The starting design is a 117-residue nanobody set against ribosome-binding factor A from an unclassified deltaproteobacterium. All the structures and binding effects described here come from computation, with no laboratory measurements behind them.

Target sequence: MSRNLPYNRADRIAQQIYQVAASFIYEDTDDERLIGIQITRAAMTNDLSIARIYFYLDGGKDKQEAAKHALEAKRSGLKHKIGQELLLKIMPRIDFFLDEGVENAERIEEILKNLKSEV

Starting nanobody: QVQLQESGGGLVQPGGSLRLSCAASGFTFSTSNMRWYRQAPGEEREFVAFILAGNGGTNYADSVKGRFTISRDNGKNTLYLQMNSLKPEDTAVYFCVATIGGFYDSWGQGTQVTVSS

The two are predicted to dock like this:
């Protein structure tokens, strides 16, 4: 793959979190608010304390907000699955964001640099 | 290796149309979310349109809604942008962007679109 690969642990863990979150949502069919949802990206602070998980769902802002609340209600289950599949010493805070397509990798890195661990 | 090659840009009069293409190789196109960005001289890169891999959901910048249509053909590994009712403010270099693996963006080199009398 011809690209400038990220070469740090946060990026590798973000990719793993992306895969687990996508699998978790695919396997979960109990909540109609999540029908049609996709996990589109994950990003993580360098100190591994915060993971941002981006999602998209078509159907307008009310439906998208309902989907966000449904994801937030499943946060503990997702953390459990992450703990089962990844060997992390400390579980990061998991935050969910609507992916409106505006943010790119460069913009997300700026956001991550400005975040602080609040644990 | 990842390659994104845009084409279809050019000079067009106000009110005209262009269709941009982005030929992709070196990664699994069908599972990658795709975007168009644009950049006018002296300006920051601006989001234009987004199309999801799975259900094909789309989103557009307000400035292009109703005039531009993003689409993809997974059989041809090609992303498209149909641009109608073009205005001078649409003049920019247009970039194809792929989000690979859920975290990595790869950018094409861009194609120039110029809307002028």
């Amino acid at each position: 793959m011809s690209r400038n690969l990220p070469y740090n642990r946060a990026d590798r863990i973000a990719q793993q979190i992306y895969q687990v979150a996508a699998s978790f949502i695919y396997e979960d069919t109990d909540d109609e608010r999540l029908i049609g949802i996709q996990i589109t990206r994950a990003a993580m602070t360098n100190d591994l304390s915060i993971a941002r998980i981006y999602f998209y769902l078509d159907g307008g802002k009310d439906k998208q907000e309902a989907a966000k609340h449904a994801l937030e209600a499943k946060r503990s289950g997702l953390k459990h699955k992450i703990g089962q599949e990844l060997l992390l010493k400390i579980m990061p805070r998991i935050d969910f964001f609507l992916d409106e397509g505006v943010e790119n990798a460069e913009r997300i890195e700026e956001i991550l640099k400005n975040l602080k661990s609040e644990v | 290796q990842v390659q994104l090659q845009e084409s279809g840009g050019g000079l067009v009069q106000p009110g005209g149309s262009l269709r941009l293409s982005c030929a992709a190789s070196g990664f699994t196109f069908s599972t990658s979310n795709m975007r168009w960005y644009r950049q006018a001289p002296g300006e920051e890169r601006e989001f234009v349109a987004f199309i999801l891999a799975g259900n094909g959901g789309t989103n557009y910048a307000d400035s292009v809604k109703g005039r531009f249509t993003i689409s993809r053909d997974n059989g041809k590994n090609t992303l498209y942008l149909q641009m109608n009712s073009l205005k001078p403010e649409d003049t920019a270099v247009y970039f194809c962007v792929a989000t690979i693996g859920g975290f990595y963006d790869s950018w094409g080199q861009g194609t120039q679109v110029t809307v002028s009398s």

Residues are numbered sequentially along each chain, without an antibody numbering scheme. The nanobody's CDR2 loop lies across the target's Gln38, Thr40 and Tyr56, while CDR3 runs beside the strand carrying the target's Arg41 and Ala42. Two salt bridges join the partners: binder Arg35 to target Asp99, and binder Asp105 to target Arg41. Framework residues meet the target's loop from Gly101 to Asn104. Each round makes two substitutions in the reference, meaning the best design so far.

The first round combines G57T and I100L. Binder Gly57 only grazes the target's Tyr56, and Ile100 has no consistent partner. The variant is predicted to bind more tightly and becomes the reference. Thr57 now rests against Tyr56, while Leu100 still makes no lasting contact. The added packing may outweigh the loss of hydrogen bonds from binder Tyr37, Asn55 and Thr58, though the pairing prevents crediting threonine alone.

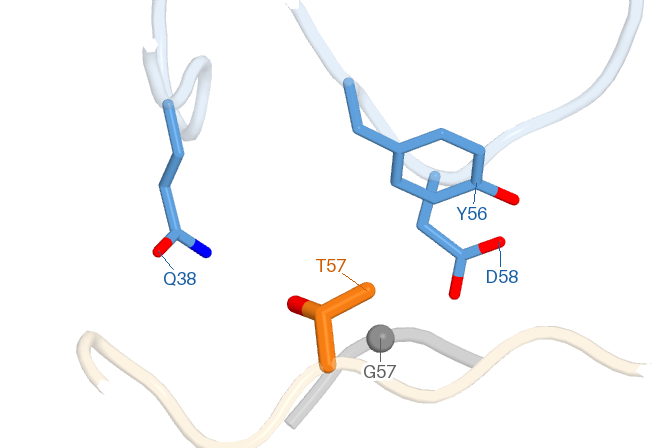
G57T near the target's Gln38, Tyr56 and Asp58, with the old side chain gray, the new one orange and target residues blue. The close-ups each come from a single predicted structure, whose polar contacts are dashed; the text goes by what most predictions agree on, which may be fewer bonds.

Next come G101S and F103L in CDR3. Binder Gly101 brushes the target's Gln15 and Tyr18; Phe103 contacts Tyr7, Asp11 and Gln15, and its backbone hydrogen-bonds to Arg41. This pair is predicted to bind more weakly, so the reference stays. Ser101 reaches Gln15, but Leu103 keeps only the Asp11 contact, suggesting that the loop gives up more than it gains.

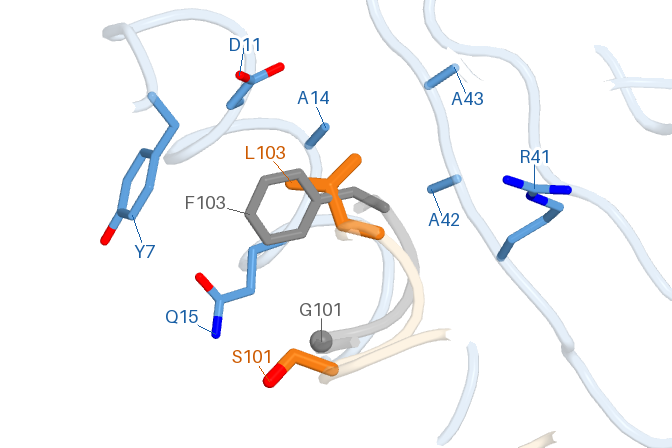
G101S and F103L with the target's Tyr7, Asp11, Gln15 and Arg41.

Round three tries L52M and Y104R. Binder Leu52 nestles among the target's Gln38, Thr40 and Tyr56, while Tyr104 lies against Arg3 and Asn4 and hydrogen-bonds to the Arg3 backbone. The substitutions are predicted to destabilize the complex severely and are dropped. No reliable binding arrangement emerges, so there are no new contacts to explain why.

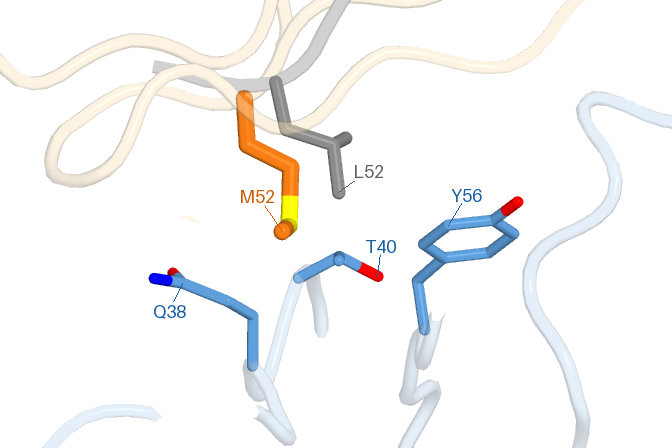
L52M beside the target's Gln38, Thr40 and Tyr56.

N33D and G101R follow. Binder Asn33 hydrogen-bonds to the backbone of target Thr40, and Gly101 skims Gln15 and Tyr18. The result is predicted to bind far more weakly and is set aside. The nanobody shifts, with Arg101 against Gln15 and Asp33 hardly reaching Thr40. Aspartate lacks asparagine's hydrogen-bond donor, which could account for the lost backbone bond.

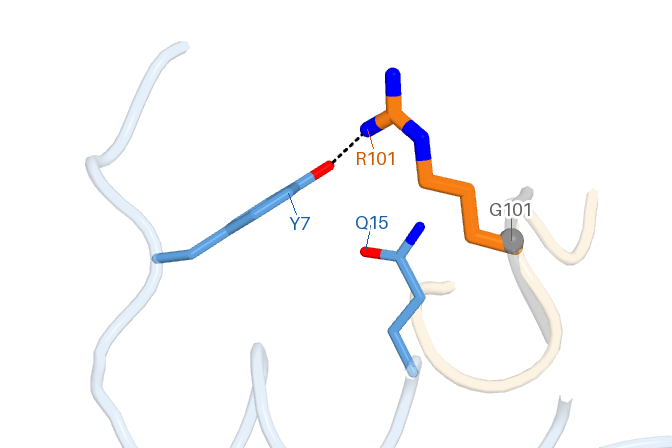
G101R near the target's Tyr7 and Gln15.

In round five, T99Y accompanies F103L. Binder Thr99 sits at the edge of contact with the target's Thr40 and Arg41, and Phe103 spans Tyr7, Asp11 and Gln15. The variant, which is predicted to bind much more weakly, is discarded. Its placement is uncertain. Leu103 appeared with a milder penalty before, so a bulky ring at 99 is a plausible extra burden.

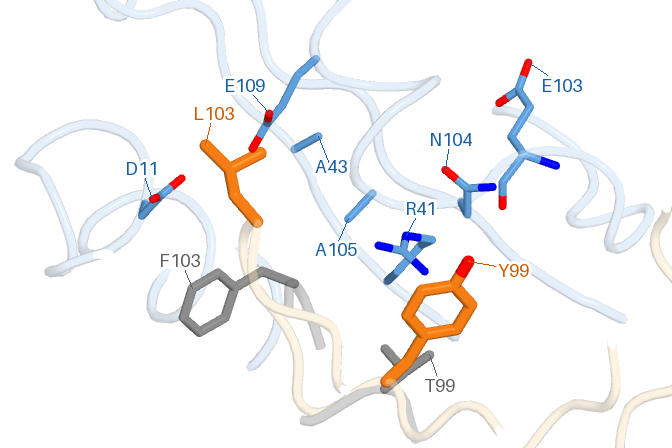
T99Y and F103L overlaid near the target's Asp11, Arg41 and Ala105.

Round six brings N59W and D105Y. Binder Asn59 touches and hydrogen-bonds to the target's Tyr56, and Asp105 pairs with Arg41. Together they are predicted to destabilize the complex greatly, leaving the reference in place. The model finds no convincing fit. Tyrosine cannot preserve the salt bridge, and either large ring might crowd the interface.

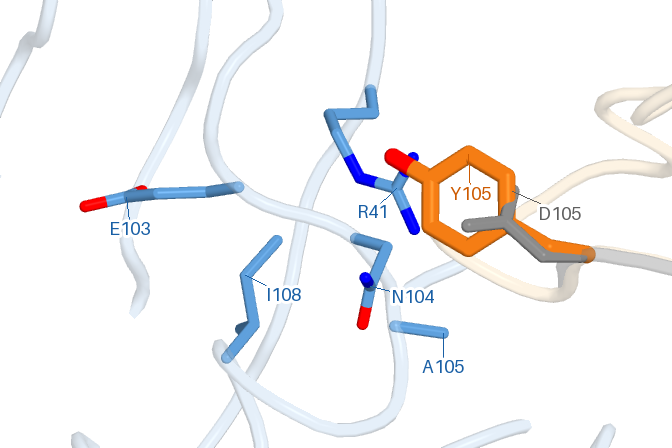
D105Y overlaid near the target's Arg41, Ala105 and Ile108.

L52F and Y104E revisit the binder's leucine on target Gln38, Thr40 and Tyr56, and its tyrosine beside Arg3 and Asn4. This design is predicted to bind far more weakly and goes no further. Its position on the target is unresolved. Phenylalanine may fit leucine's spot poorly, or the tyrosine ring may be missed.

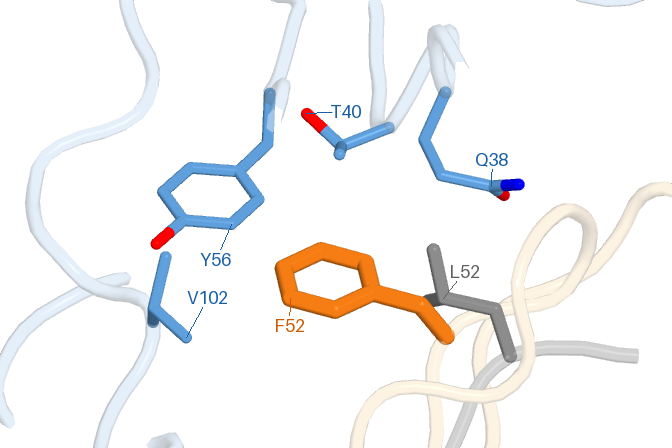
L52F with the target's Gln38, Thr40 and Tyr56.

Round eight changes two neighbors, G102E and F103M. Binder Gly102 makes a backbone-to-backbone hydrogen bond with target Ala42, and Phe103 covers Tyr7, Asp11 and Gln15. The pair is predicted to destabilize the complex sharply and is rejected. No dependable structure results, but a backbone lying so close to the target may leave little room for glutamate.

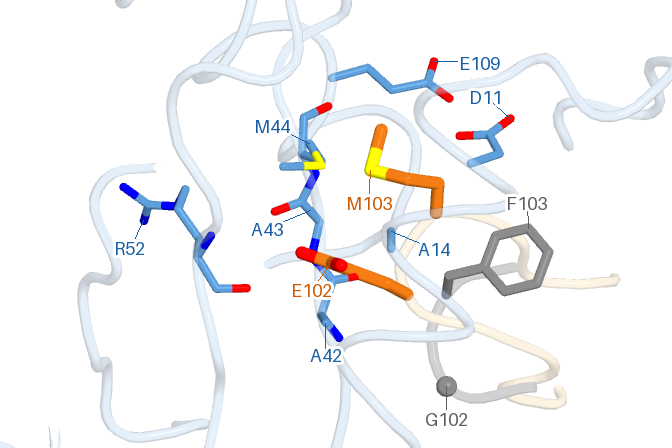
G102E and F103M overlaid near the target's Asp11, Ala42 and Ala43.

Then come L52H and D105S, replacing the binder's leucine over target Gln38, Thr40 and Tyr56 and its aspartate opposite Arg41. Again the variant is predicted to bind much more weakly, and the reference holds. The docking is too uncertain to read, although losing a hydrophobic contact and a charge pair together could be costly.

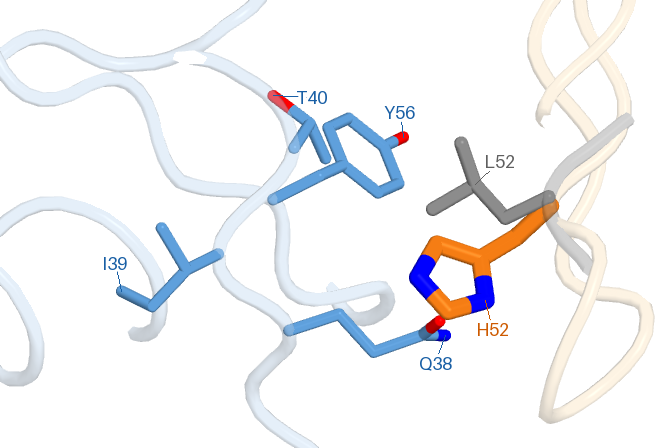
L52H overlaid beside the target's Gln38, Thr40 and Tyr56.

Round ten pairs G101K with Y104F. Binder Gly101 lies just within reach of the target's Gln15 and Tyr18, while Tyr104 engages Arg3 and Asn4. The design is predicted to bind far more weakly and is not kept. Lys101 meets Gln15, Phe104 moves to Leu5, and binder Thr57 picks up target Asp58. These contacts apparently cannot make up for losing the tyrosine's hydrogen bond, the glycine's flexibility, or both.

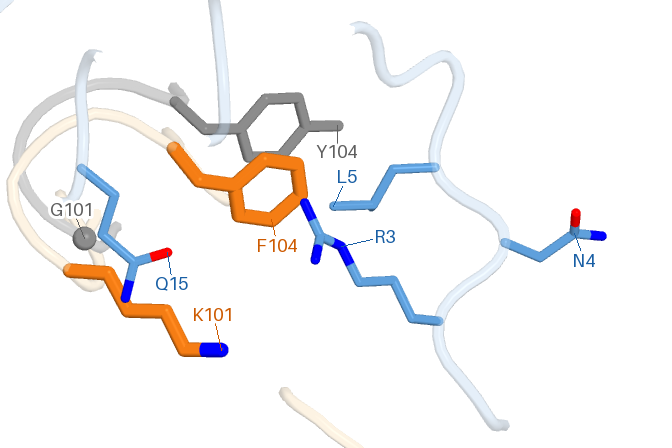
G101K and Y104F with the target's Arg3, Asn4, Leu5 and Gln15.

G54R and T99Q are next. Binder Gly54 makes glancing contact with the target's Gln38, as Thr99 does with Thr40 and Arg41. The substitutions are predicted to stabilize the complex, and both enter the reference. Arg54 extends to Tyr26 and Gln38, while Gln99 hydrogen-bonds to the Thr40 backbone and lies along Arg41. Longer polar side chains seem to close gaps at both sites. Binder Phe50 also gains contact with target Asp99, and the Gly102 backbone bonds to Gln15.

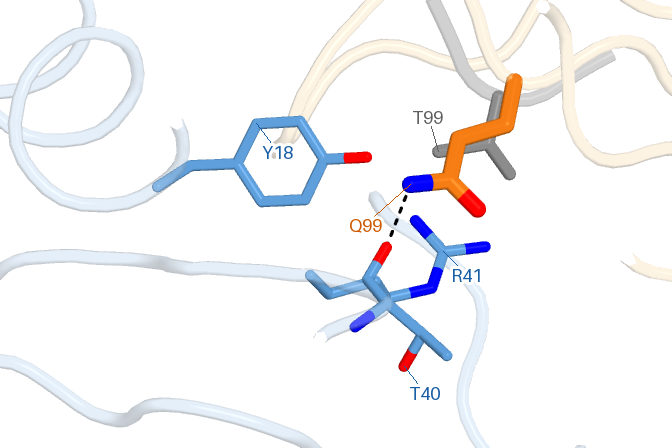
T99Q near the target's Tyr18, Thr40 and Arg41.

Round twelve introduces F50Y and Y104V. In this reference, binder Phe50 rests on the target's Tyr56 and Asp99, and Tyr104 sits against Asp11. The variant is predicted to bind much more weakly and is abandoned. With no trustworthy model of the complex, an awkward hydroxyl at 50 and a missing ring at 104 both remain possible causes.

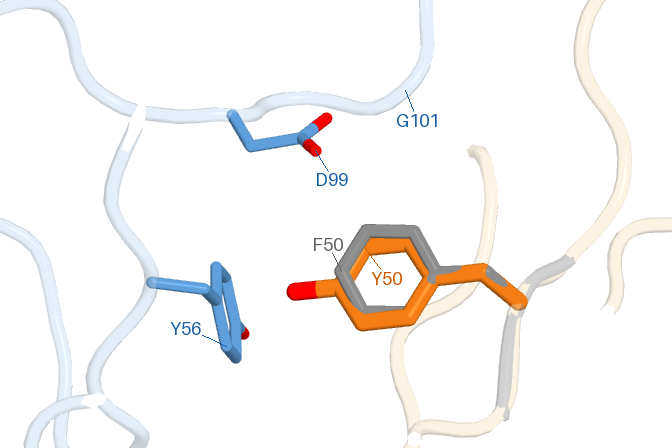
F50Y overlaid near the target's Tyr56, Asp99 and Gly101.

R35Y and Y104F come next. Binder Arg35 bridges to target Asp99 despite the like charge of Arg41 nearby, and Tyr104 contacts Asp11. This combination is predicted to destabilize the complex substantially, so it is left behind. The nanobody moves: Tyr35 hydrogen-bonds to Asp99, Phe104 loses steady contact, and binder Gln109 reaches target Met1. The Asp105 bridge to Arg41 also breaks, and any relief from repulsion is probably outweighed by losing both salt bridges.

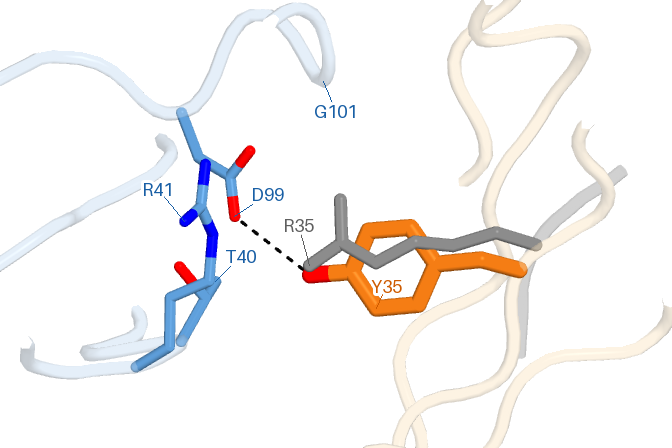
R35Y among the target's Thr40, Arg41, Asp99 and Gly101.

Round fourteen joins F50Y to F103G. Binder Phe50 contacts the target's Tyr56 and Asp99, and Phe103 now touches Asp11. The design is predicted to bind far more weakly and is dropped. It finds no well-defined placement. Tyr50 is common to two such results, which casts suspicion on it without isolating it.

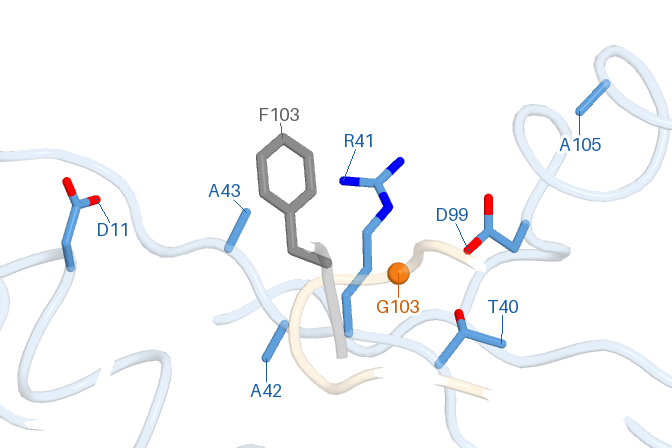
F103G near the target's Asp11, Arg41 and Ala42.

F50L and N55H both fall in CDR2, where binder Phe50 covers the target's Tyr56 and Asp99 and Asn55 hydrogen-bonds to Gln38. The pair is predicted to destabilize the complex markedly, and the reference is unchanged. Leu50 scarcely reaches Asp99, and His55 only brushes Gln38. Leucine is probably too small to replace the ring, and histidine does not reproduce the bond.

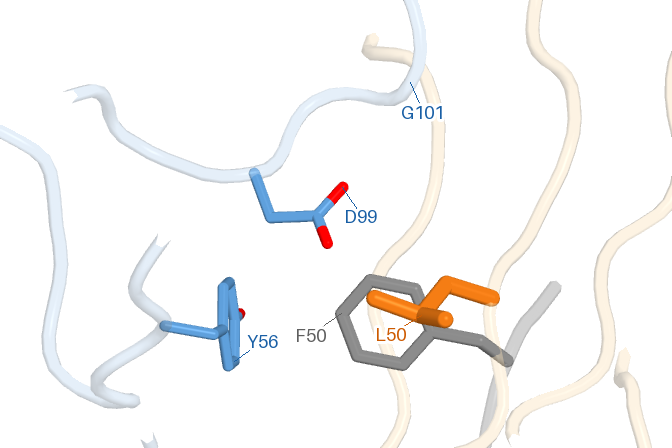
F50L with the target's Tyr56, Asp99 and Gly101.

Round sixteen tests Q99L and G101A. Binder Gln99 bonds to the target's Thr40 backbone and touches Arg41, while Gly101 grazes Gln15 and Tyr18. The variant is predicted to bind much more weakly and is not retained. Its arrangement is unclear, but leucine cannot make glutamine's side-chain hydrogen bond, and even alanine may restrict the loop.

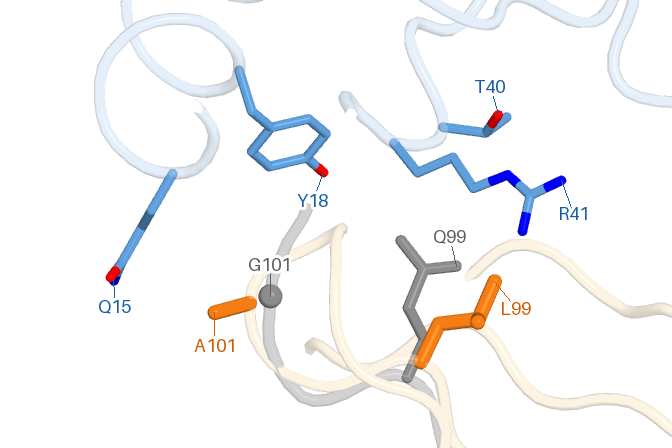
Q99L and G101A with the target's Gln15, Tyr18, Thr40 and Arg41.

R54Y is then combined with D105S. Binder Arg54 contacts the target's Tyr26 and Gln38, and Asp105 forms its salt bridge with Arg41. These substitutions are predicted to destabilize the complex strongly and are discarded. Tyr54 keeps only Gln38, Ser105 has no stable partner, and binder Gln99 loses touch with Arg41. The loosened hold on that arginine is a likely cause.

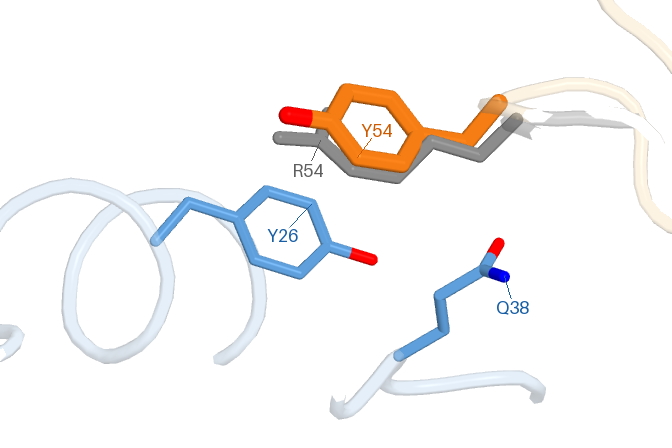
R54Y beside the target's Tyr26 and Gln38.

Round eighteen makes R54N and F103T. Binder Arg54 lies against the target's Tyr26 and Gln38, and Phe103 against Asp11. The variant is predicted to bind more tightly and becomes the reference. Asn54 both touches and hydrogen-bonds to Gln38, while Thr103 hydrogen-bonds to Asp11 and contacts Glu109. Framework Arg45 also gains a salt bridge to target Glu106. Small polar side chains appear to suit these polar surroundings, though their separate contributions are unknown.

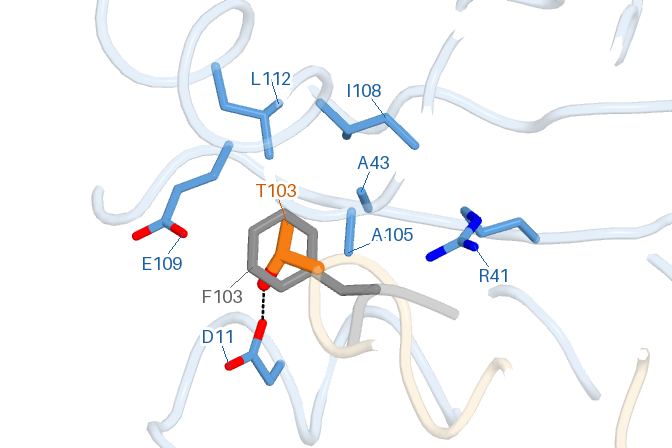
F103T overlaid near the target's Asp11, Arg41 and Glu109.

That design is the best overall, carrying G54N, G57T, T99Q, I100L and F103T relative to the start. It is predicted to bind far more tightly than the starting nanobody, with a confidently modelled interface.

Final nanobody: QVQLQESGGGLVQPGGSLRLSCAASGFTFSTSNMRWYRQAPGEEREFVAFILANNGTTNYADSVKGRFTISRDNGKNTLYLQMNSLKPEDTAVYFCVAQLGGTYDSWGQGTQVTVSS

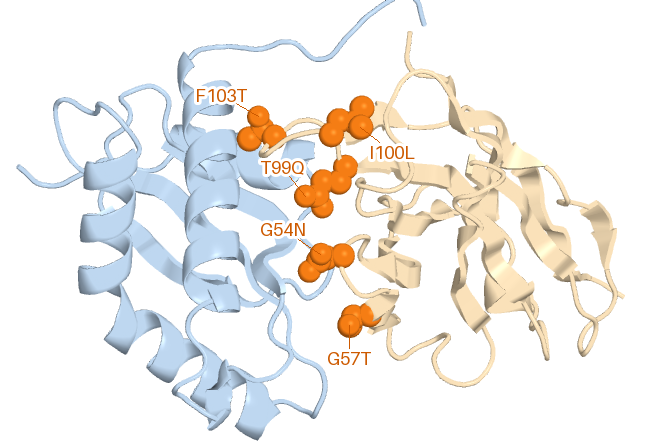
The whole final complex, with the target pale blue, the binder pale orange and side chains that differ from the start as orange spheres.

For this target, the predictions favor a polar grip on the strand around Thr40 and Arg41. Binder Asn33 and Gln99 hydrogen-bond to the Thr40 backbone, while Asp105 and the backbones of glycines 101 and 102 hold Arg41. Positive charges at binder positions 35 and 45 meet the target's Asp99 and Glu106. Around the target's Gln38 and Tyr56, the favored binder has hydrophobic Phe50 and Leu52, edged by compact polar Asn54, Asn55, Thr57 and Asn59. Target Asp11 takes hydrogen bonds from binder Thr103 and Tyr104, with the tyrosine also covering the target's Leu5 to Tyr7.

The predictions disfavor side chains at binder positions 101 and 102, leucine or tyrosine at 99, removing the charges at 35 or 105, and every tested replacement of Phe50, Leu52 or Tyr104. Since all substitutions came in pairs, these preferences are inferences. The modelled gains come from adding contacts, largely with polar side chains, while leaving those anchors in place.